Design review of a nanobody against an acyl carrier protein

The target is an acyl carrier protein from Betaproteobacteria.

Target sequence: MDQEIEILKQYIRNETGHTGPIEPDDDLLKTGLLDSFSIVSLAMFAQEHFGVEFEGDDLVRENLASLSSLVALIRRRSTSE

Starting nanobody sequence: QVKLQESGGGLVQPGGSLRLSCASSVPVRSIDSTGWYRQAPGKQRELVAGIYRDGRTVYADSVKGRFTISRDDAKNTVFLQMNSLTTEDTAVYYCNALLETGDSARYYWGQGTQVTVSS

Predicted starting complex, target first:
């Protein structure tokens, strides 16, 4: 079970009220599930919850637009210096 | 490379007002969206207000009717007018900008400005 994915899904459900499926590779912006502001809020939640610090170069659409890309970023920052 | 500089924070009594500025090193009309976020000690950074390139605005429920976001293209600055402040508004306020180019998009943060609402 991918605990990072489920934690991020729950955050999104809590903030948006969305109850349908959220696939890890779904583009959160193109599907309209999140907007430009709420995707930043998701990234900030992830940073605090998982105890990682994102750098300015991390905060790009490629890293933030899906749960799978955001988890990959979280894992890189958890194991890299 | 976009540089954002927040200013206008400070100490204010409950019921007071402050106006925050986010100065941009690039024309603000070229920015796809600009948001004000805030973070109180021990809390998550949360969206306060945002403005899109086309002028549409969004606000957190907790600030609706009290805060106004606006953009001045001539000054390359986005403003947050904060009225009827309460101690619950005490936080560091951050400016954030999204620039999209083709298939890429990048977010930029300012360094923050402290707002303290206290008797």
């Amino acid at each position: 079970m991918d605990q990072e994915i489920e934690i991020l899904k729950q955050y999104i459900r809590n903030e948006t009220g969305h109850t349908g499926p959220i696939e890890p590779d779904d583009d959160l912006l193109k599907t309209g599930l999140l907007d430009s502001f709420s995707i930043v809020s998701l990234a900030m939640f992830a940073q605090e919850h998982f105890g990682v610090e994102f750098e300015g170069d991390d905060l790009v659409r490629e890293n933030l637009a899906s749960l799978s890309s955001l988890v990959a970023l979280i894992r890189r920052r958890s194991t890299s210096e | 490379q976009v540089k954002l500089q927040e200013s206008g924070g400070g100490l204010v009594q409950p019921g007071g007002s402050l106006r925050l500025s986010c100065a941009s090193s690039v024309p603000v009309r070229s920015i796809d969206s600009t948001g004000w976020y805030r973070q109180a000690p021990g809390k998550q950074r949360e969206l306060v207000a945002g403005i899109y390139r086309d002028g549409r605005t969004v606000y957190a429920d907790s600030v609706k009717g009290r805060f106004t976001i606006s953009r001045d293209d001539a000054k390359n600055t986005v403003f947050l007018q904060m009225n009827s402040l309460t101690t619950e508004d005490t936080a560091v306020y951050y400016c954030n900008a999204l620039l999209e180019t083709g298939d890429s998009a990048r977010y930029y943060w300012g360094q923050g400005t402290q707002v303290t609402v206290s008797s």

All structures and binding effects described here are computed predictions, not measurements.

Trial 1 makes Y107W in CDR3 (numbering is sequential along each chain), and the design ranks far higher. The tyrosine packs against target V40, L59 and L64 and hydrogen bonds to the backbones of S36 and L59. Tryptophan keeps all of this and also reaches L29, I39 and V60, so its larger ring probably fills this hydrophobic patch better. Elsewhere, binder S33 and Y52 gain hydrogen bonds to target S36 and D35, and binder N96 meets V40. This design becomes the baseline.

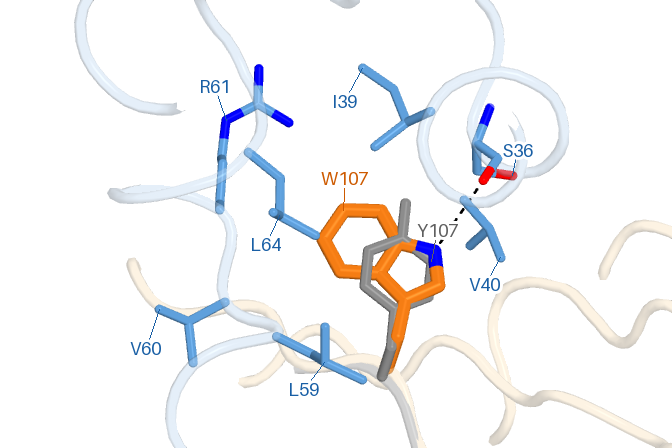
Y107W beside target S36, I39, V40, L59 and L64, with the old side chain in gray, the new one in orange and target residues in blue. The close-ups each come from a single predicted structure, whose polar contacts are dashed; the text follows the consensus of the predictions, so the two can differ.

Trial 2 tries Y52M in CDR2, with essentially no change in rank. Methionine still rests on target F37 but cannot make the tyrosine's hydrogen bond to D35, while binder S104 gains one to target E62. The D35 bond appears dispensable or offset. The baseline stays.

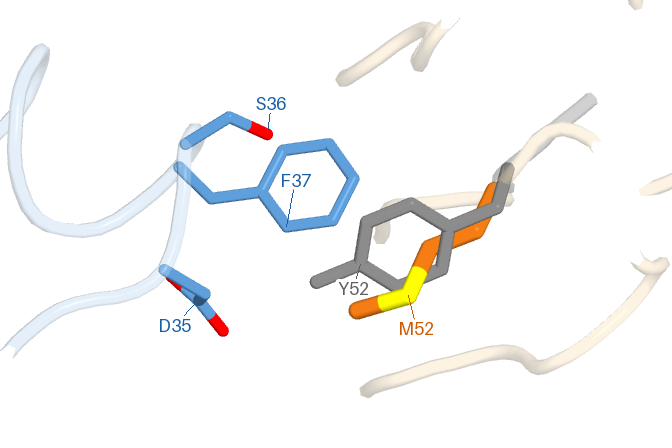
Y52M with target D35, S36 and F37.

Trial 3 introduces G50F in CDR2, and the predicted effect is strongly negative. The glycine lies at the edge of target F37, and with phenylalanine there is no reliable model of the complex. The added ring may take up space that F37 needs.

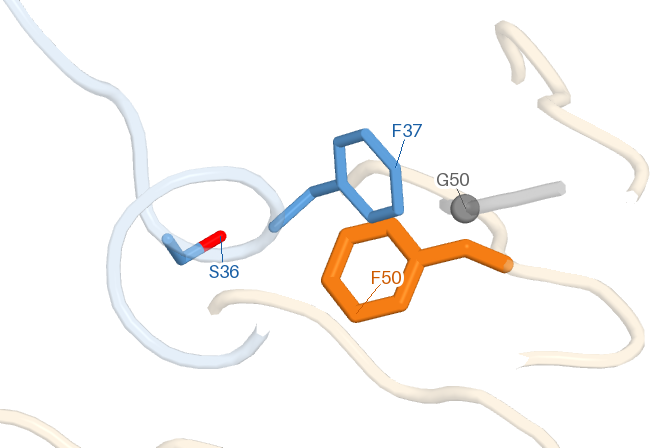
G50F with target S36 and F37.

Trial 4 combines S33H in CDR1 with L98N in CDR3 and scores far below the baseline. Histidine lies against target S36 and F37 but loses the serine's hydrogen bond to S36. N98 contacts S36 more than the leucine does, and binder W107 gains a hydrogen bond there. The bond lost at position 33 may matter, but either mutation could be responsible.

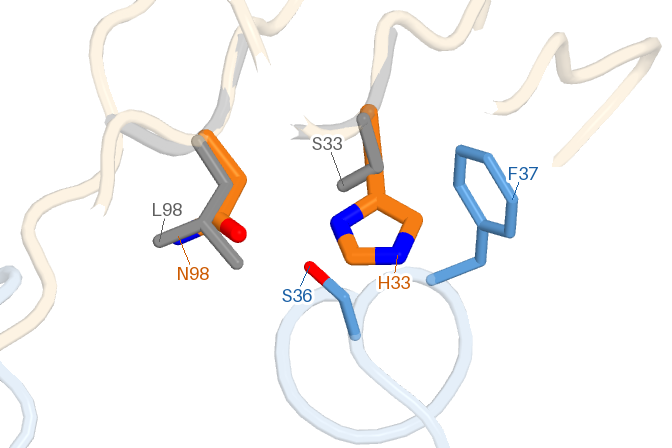
S33H and L98N with target S36 and F37.

Trial 5 pairs Y52T in CDR2 with A105G in CDR3, and the modelled interface improves. Threonine keeps the contact with target F37 and gives up the bond to D35. Glycine preserves the alanine's backbone hydrogen bond to target R61, which now also forms a salt bridge with binder E100 and packs against W107. A more flexible loop may settle better around R61, though the two effects cannot be separated. Both mutations join the baseline.

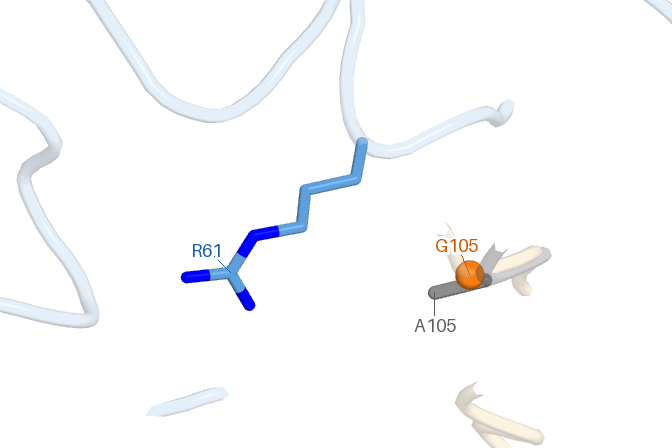
A105G with target R61.

Trial 6 makes G35L in CDR1 and W107Y in CDR3, and the design ranks far lower. No dependable pose emerges to compare with the baseline, where G35 skirts target F37 and W107 covers the hydrophobic patch. The reversion undoes a large gain, but the starting design does dock with Y107, so crowding of F37 by leucine may contribute too.

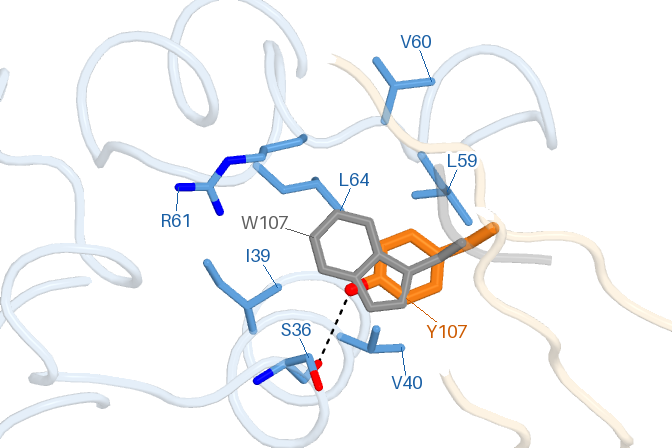
W107Y with target S36, I39, V40, L59 and L64.

With G35S in CDR1 and V58I in CDR2, trial 7 gives much weaker predicted binding. Serine presses on target F37 where glycine only grazes it, and isoleucine keeps the valine's contact with that ring. Binder Y37 gains hydrogen bonds to target S41, but binder L47, Q44 and W107 lose their contacts with F37, F45 and R61, respectively. Extra bulk from either mutation may shift the nanobody on the target.

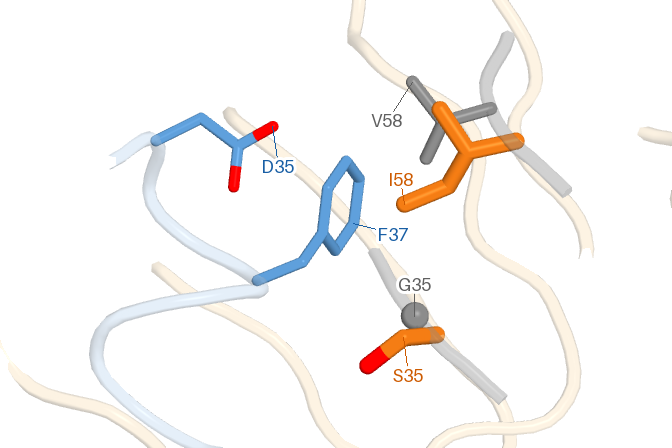
V58I and G35S with target D35 and F37.

Trial 8 brings in S33D in CDR1 and V58K in CDR2, and predicted binding is stronger. Aspartate retains the serine's hydrogen bond to target S36 and its contact with F37. Lysine trades the valine's packing on F37 for a salt bridge with target D35 and a hydrogen bond to S38, while binder W107 loses its bond to the S36 backbone. Pairing a positive charge with D35 plausibly helps, although neither mutation is tested alone. Both are carried forward.

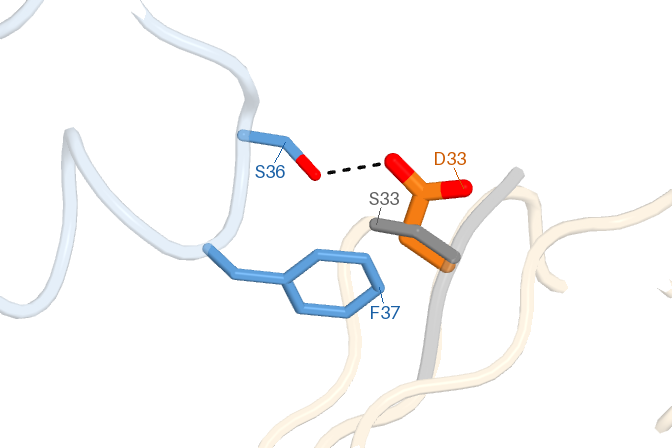
S33D with target S36 and F37.

Trial 9 makes T34N in CDR1 and D103G in CDR3, and the modelled interface deteriorates. Before and after, these positions only brush target F37 and R61, respectively. Binder N96 loses its contact with target V40, but the contacts otherwise leave the decline unexplained.

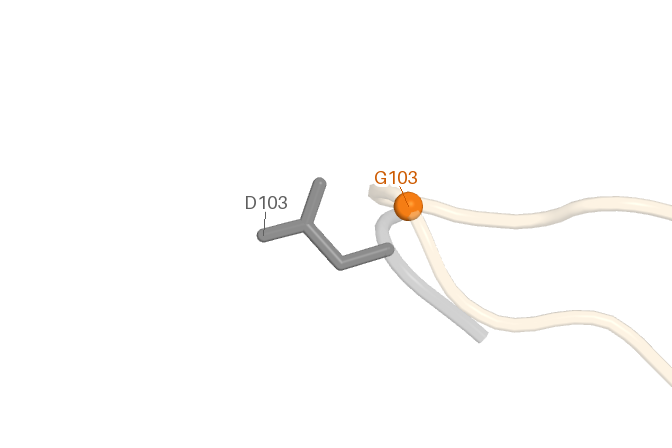
D103G, with no target residue close enough to be drawn.

Trial 10 tests T34I in CDR1 and scores about level with the baseline. Isoleucine is as marginal to target F37 as threonine, which probably explains the lack of effect. The baseline keeps T34.

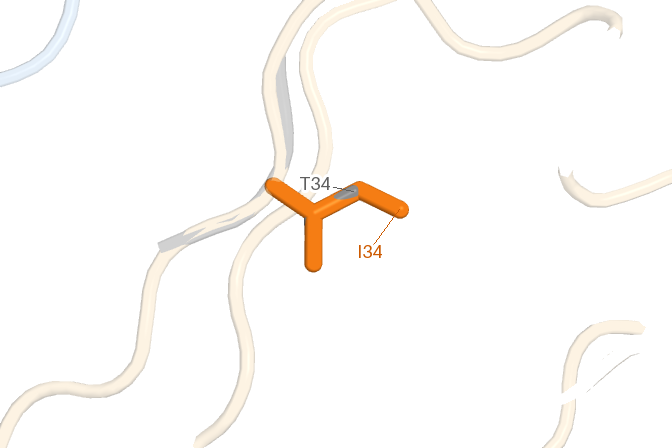
T34I, with no target residue near enough to show.

In trial 11, D33V in CDR1 and D103R in CDR3 have a strongly negative predicted effect. Valine touches target S36 and F37 but cannot make the aspartate's hydrogen bond. Binder K58 loses its bond to S38 and leans on F37, while T52 leaves F37 and W107 leaves S36. Position 103 remains on the fringe of target R61, now with a like charge. The lost bonds or charge repulsion could each contribute.

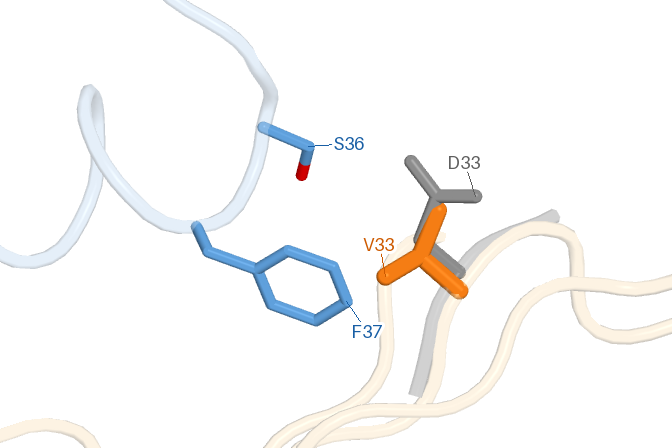
D33V with target S36 and F37.

Trial 12 places S104W in CDR3, and the design ranks far below the baseline. The serine lightly touches target R61 and E62, whereas tryptophan finds no consistent partner. Binder Q44 loses target F45 and K58 loses its bond to S38, despite added packing by D33, Y37 and K58 on target S36, M44 and F37. These distant changes suggest that the large ring disturbs the pose.

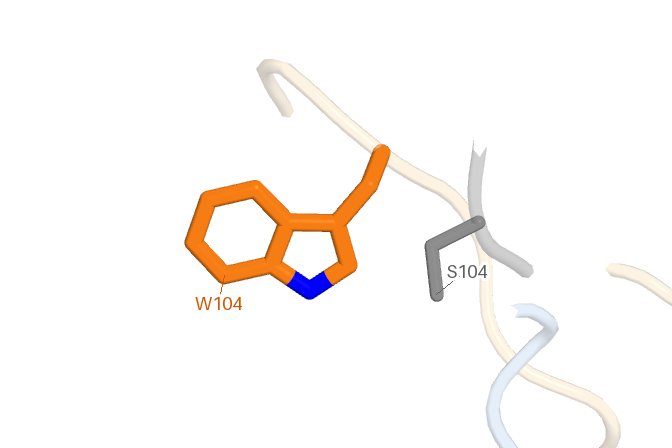
S104W, with the old binder laid onto the new pose and no target residue close enough to be drawn.

Trial 13 makes D33P in CDR1, and predicted binding is much weaker. Proline sits against target S36 and F37 without the aspartate's hydrogen bond. Binder T52 again loses F37 and K58 its bond to S38, although R106 gains packing on target D57 and W107 a bond to S36. Histidine, valine and proline all lack the position 33 bond and all appear in much poorer designs, which suggests that it matters. Proline may also strain the loop.

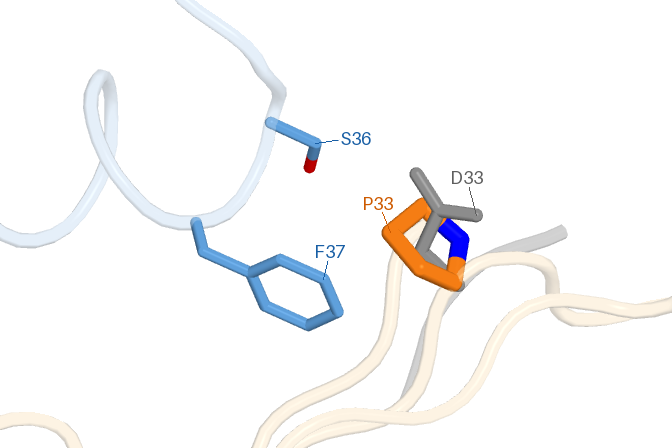
D33P with target S36 and F37.

Trial 14 combines S104H and R106K in CDR3, and the predicted effect is about neutral. Lysine reproduces the arginine's salt bridge with target D57 and its packing on V60, so either long cation seems to serve. Histidine gives up the serine's slight contact with R61 and E62, apparently without the disruption seen with the larger tryptophan. Neither mutation is kept.

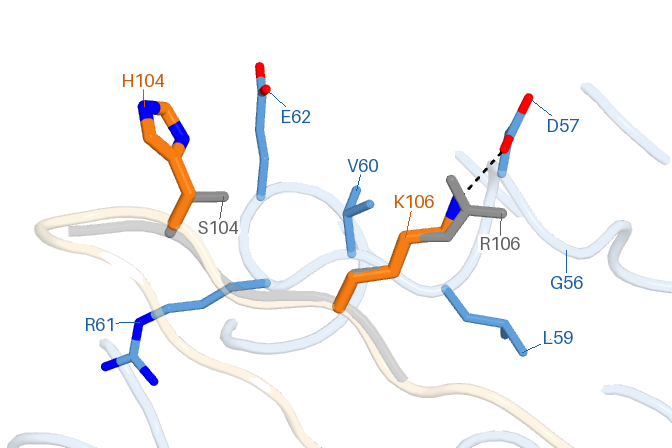
R106K and S104H with target D57, V60, R61 and E62.

Trial 15 pairs T34I in CDR1 with W107T in CDR3 and ranks much lower. Position 34 stays peripheral, and since T34I alone is neutral, the loss points to W107T. Threonine hardly reaches target V40 and L59, giving up the tryptophan's broad packing and its backbone bond to L59. Binder N96, G105 and R106 also lose their hold on target V40, R61 and V60, despite a new bond from binder Q39 to target E48. W107 appears to anchor the whole loop.

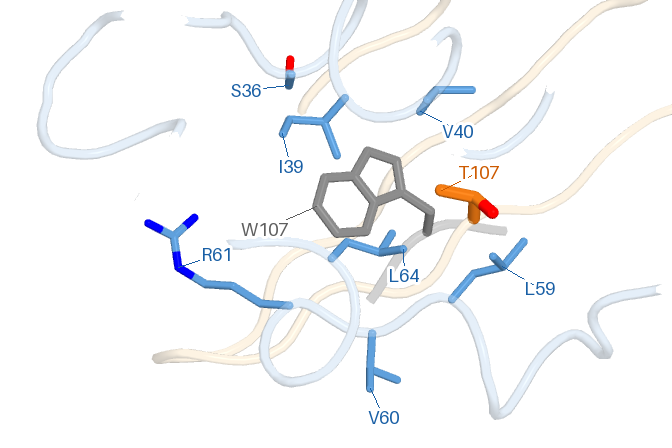
W107T with target S36, I39, V40, L59 and L64.

Trial 16 makes D33S in CDR1 and R106V in CDR3, and the modelled interface deteriorates sharply. Serine keeps the aspartate's bond to target S36 and its contact with F37. Valine loses the arginine's salt bridge with target D57 and only skims L59 and V60, and binder N96 leaves V40. The missing salt bridge is the likelier cause, though the reversion may share in it.

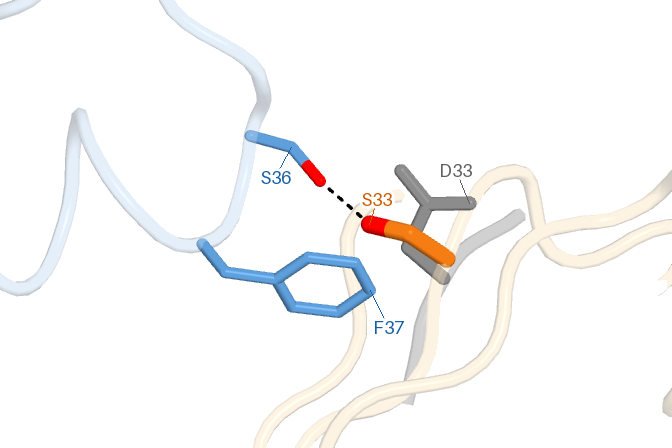
D33S with target S36 and F37.

With G50D in CDR2 and G105Y in CDR3, trial 17 scores far below the baseline. G50 borders target F37 and G105 bonds to the backbone of R61, but the mutated nanobody has no convincing docked pose. A charge beside F37 or a bulky ring beside R61 could each be disruptive.

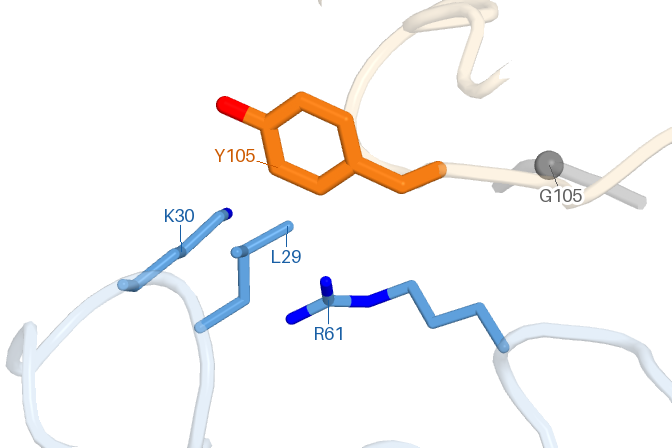
G105Y with target L29, K30 and R61.

The best design overall is that of trial 8, carrying S33D, Y52T, V58K, A105G and Y107W. It ranks far above the start and has a confidently predicted interface.

Final nanobody sequence: QVKLQESGGGLVQPGGSLRLSCASSVPVRSIDDTGWYRQAPGKQRELVAGITRDGRTKYADSVKGRFTISRDDAKNTVFLQMNSLTTEDTAVYYCNALLETGDSGRWYWGQGTQVTVSS

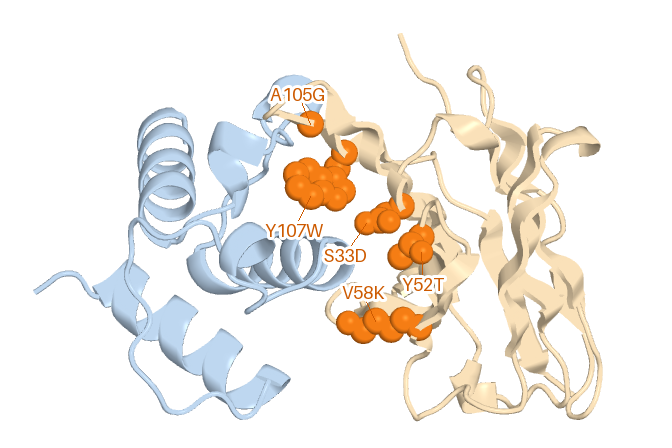
The whole final complex, with the target in pale blue, the binder in pale orange and the side chains that differ from the start as orange spheres.

Above all, the predictions favor a large aromatic at binder position 107, with tryptophan the best of those tried, covering target L29, I39, V40, L59, V60 and L64. Around it, they favor a long positive side chain at 106 for target D57, a small residue at 105 whose backbone bonds to R61, and E100 to pair with the R61 charge. Binder framework residues Y37, Q44, R45 and W109 extend the interface over target V40, M44 and F45, though they are not varied here.

Target F37 is modelled against binder D33, Y37, L47 and T52, and position 52 accepts several kinds of side chain. Beside it, the predictions favor a small hydrogen-bonding residue, aspartate or serine, at 33 for target S36, and lysine at 58 for D35 and S38, although K58 and G105 each arrive with another mutation. They disfavor replacing the glycines at 35 and 50, with the clearest evidence against phenylalanine at 50, as well as losing the hydrogen bond at 33, shrinking 107, removing the charge at 106 or placing tryptophan at 104.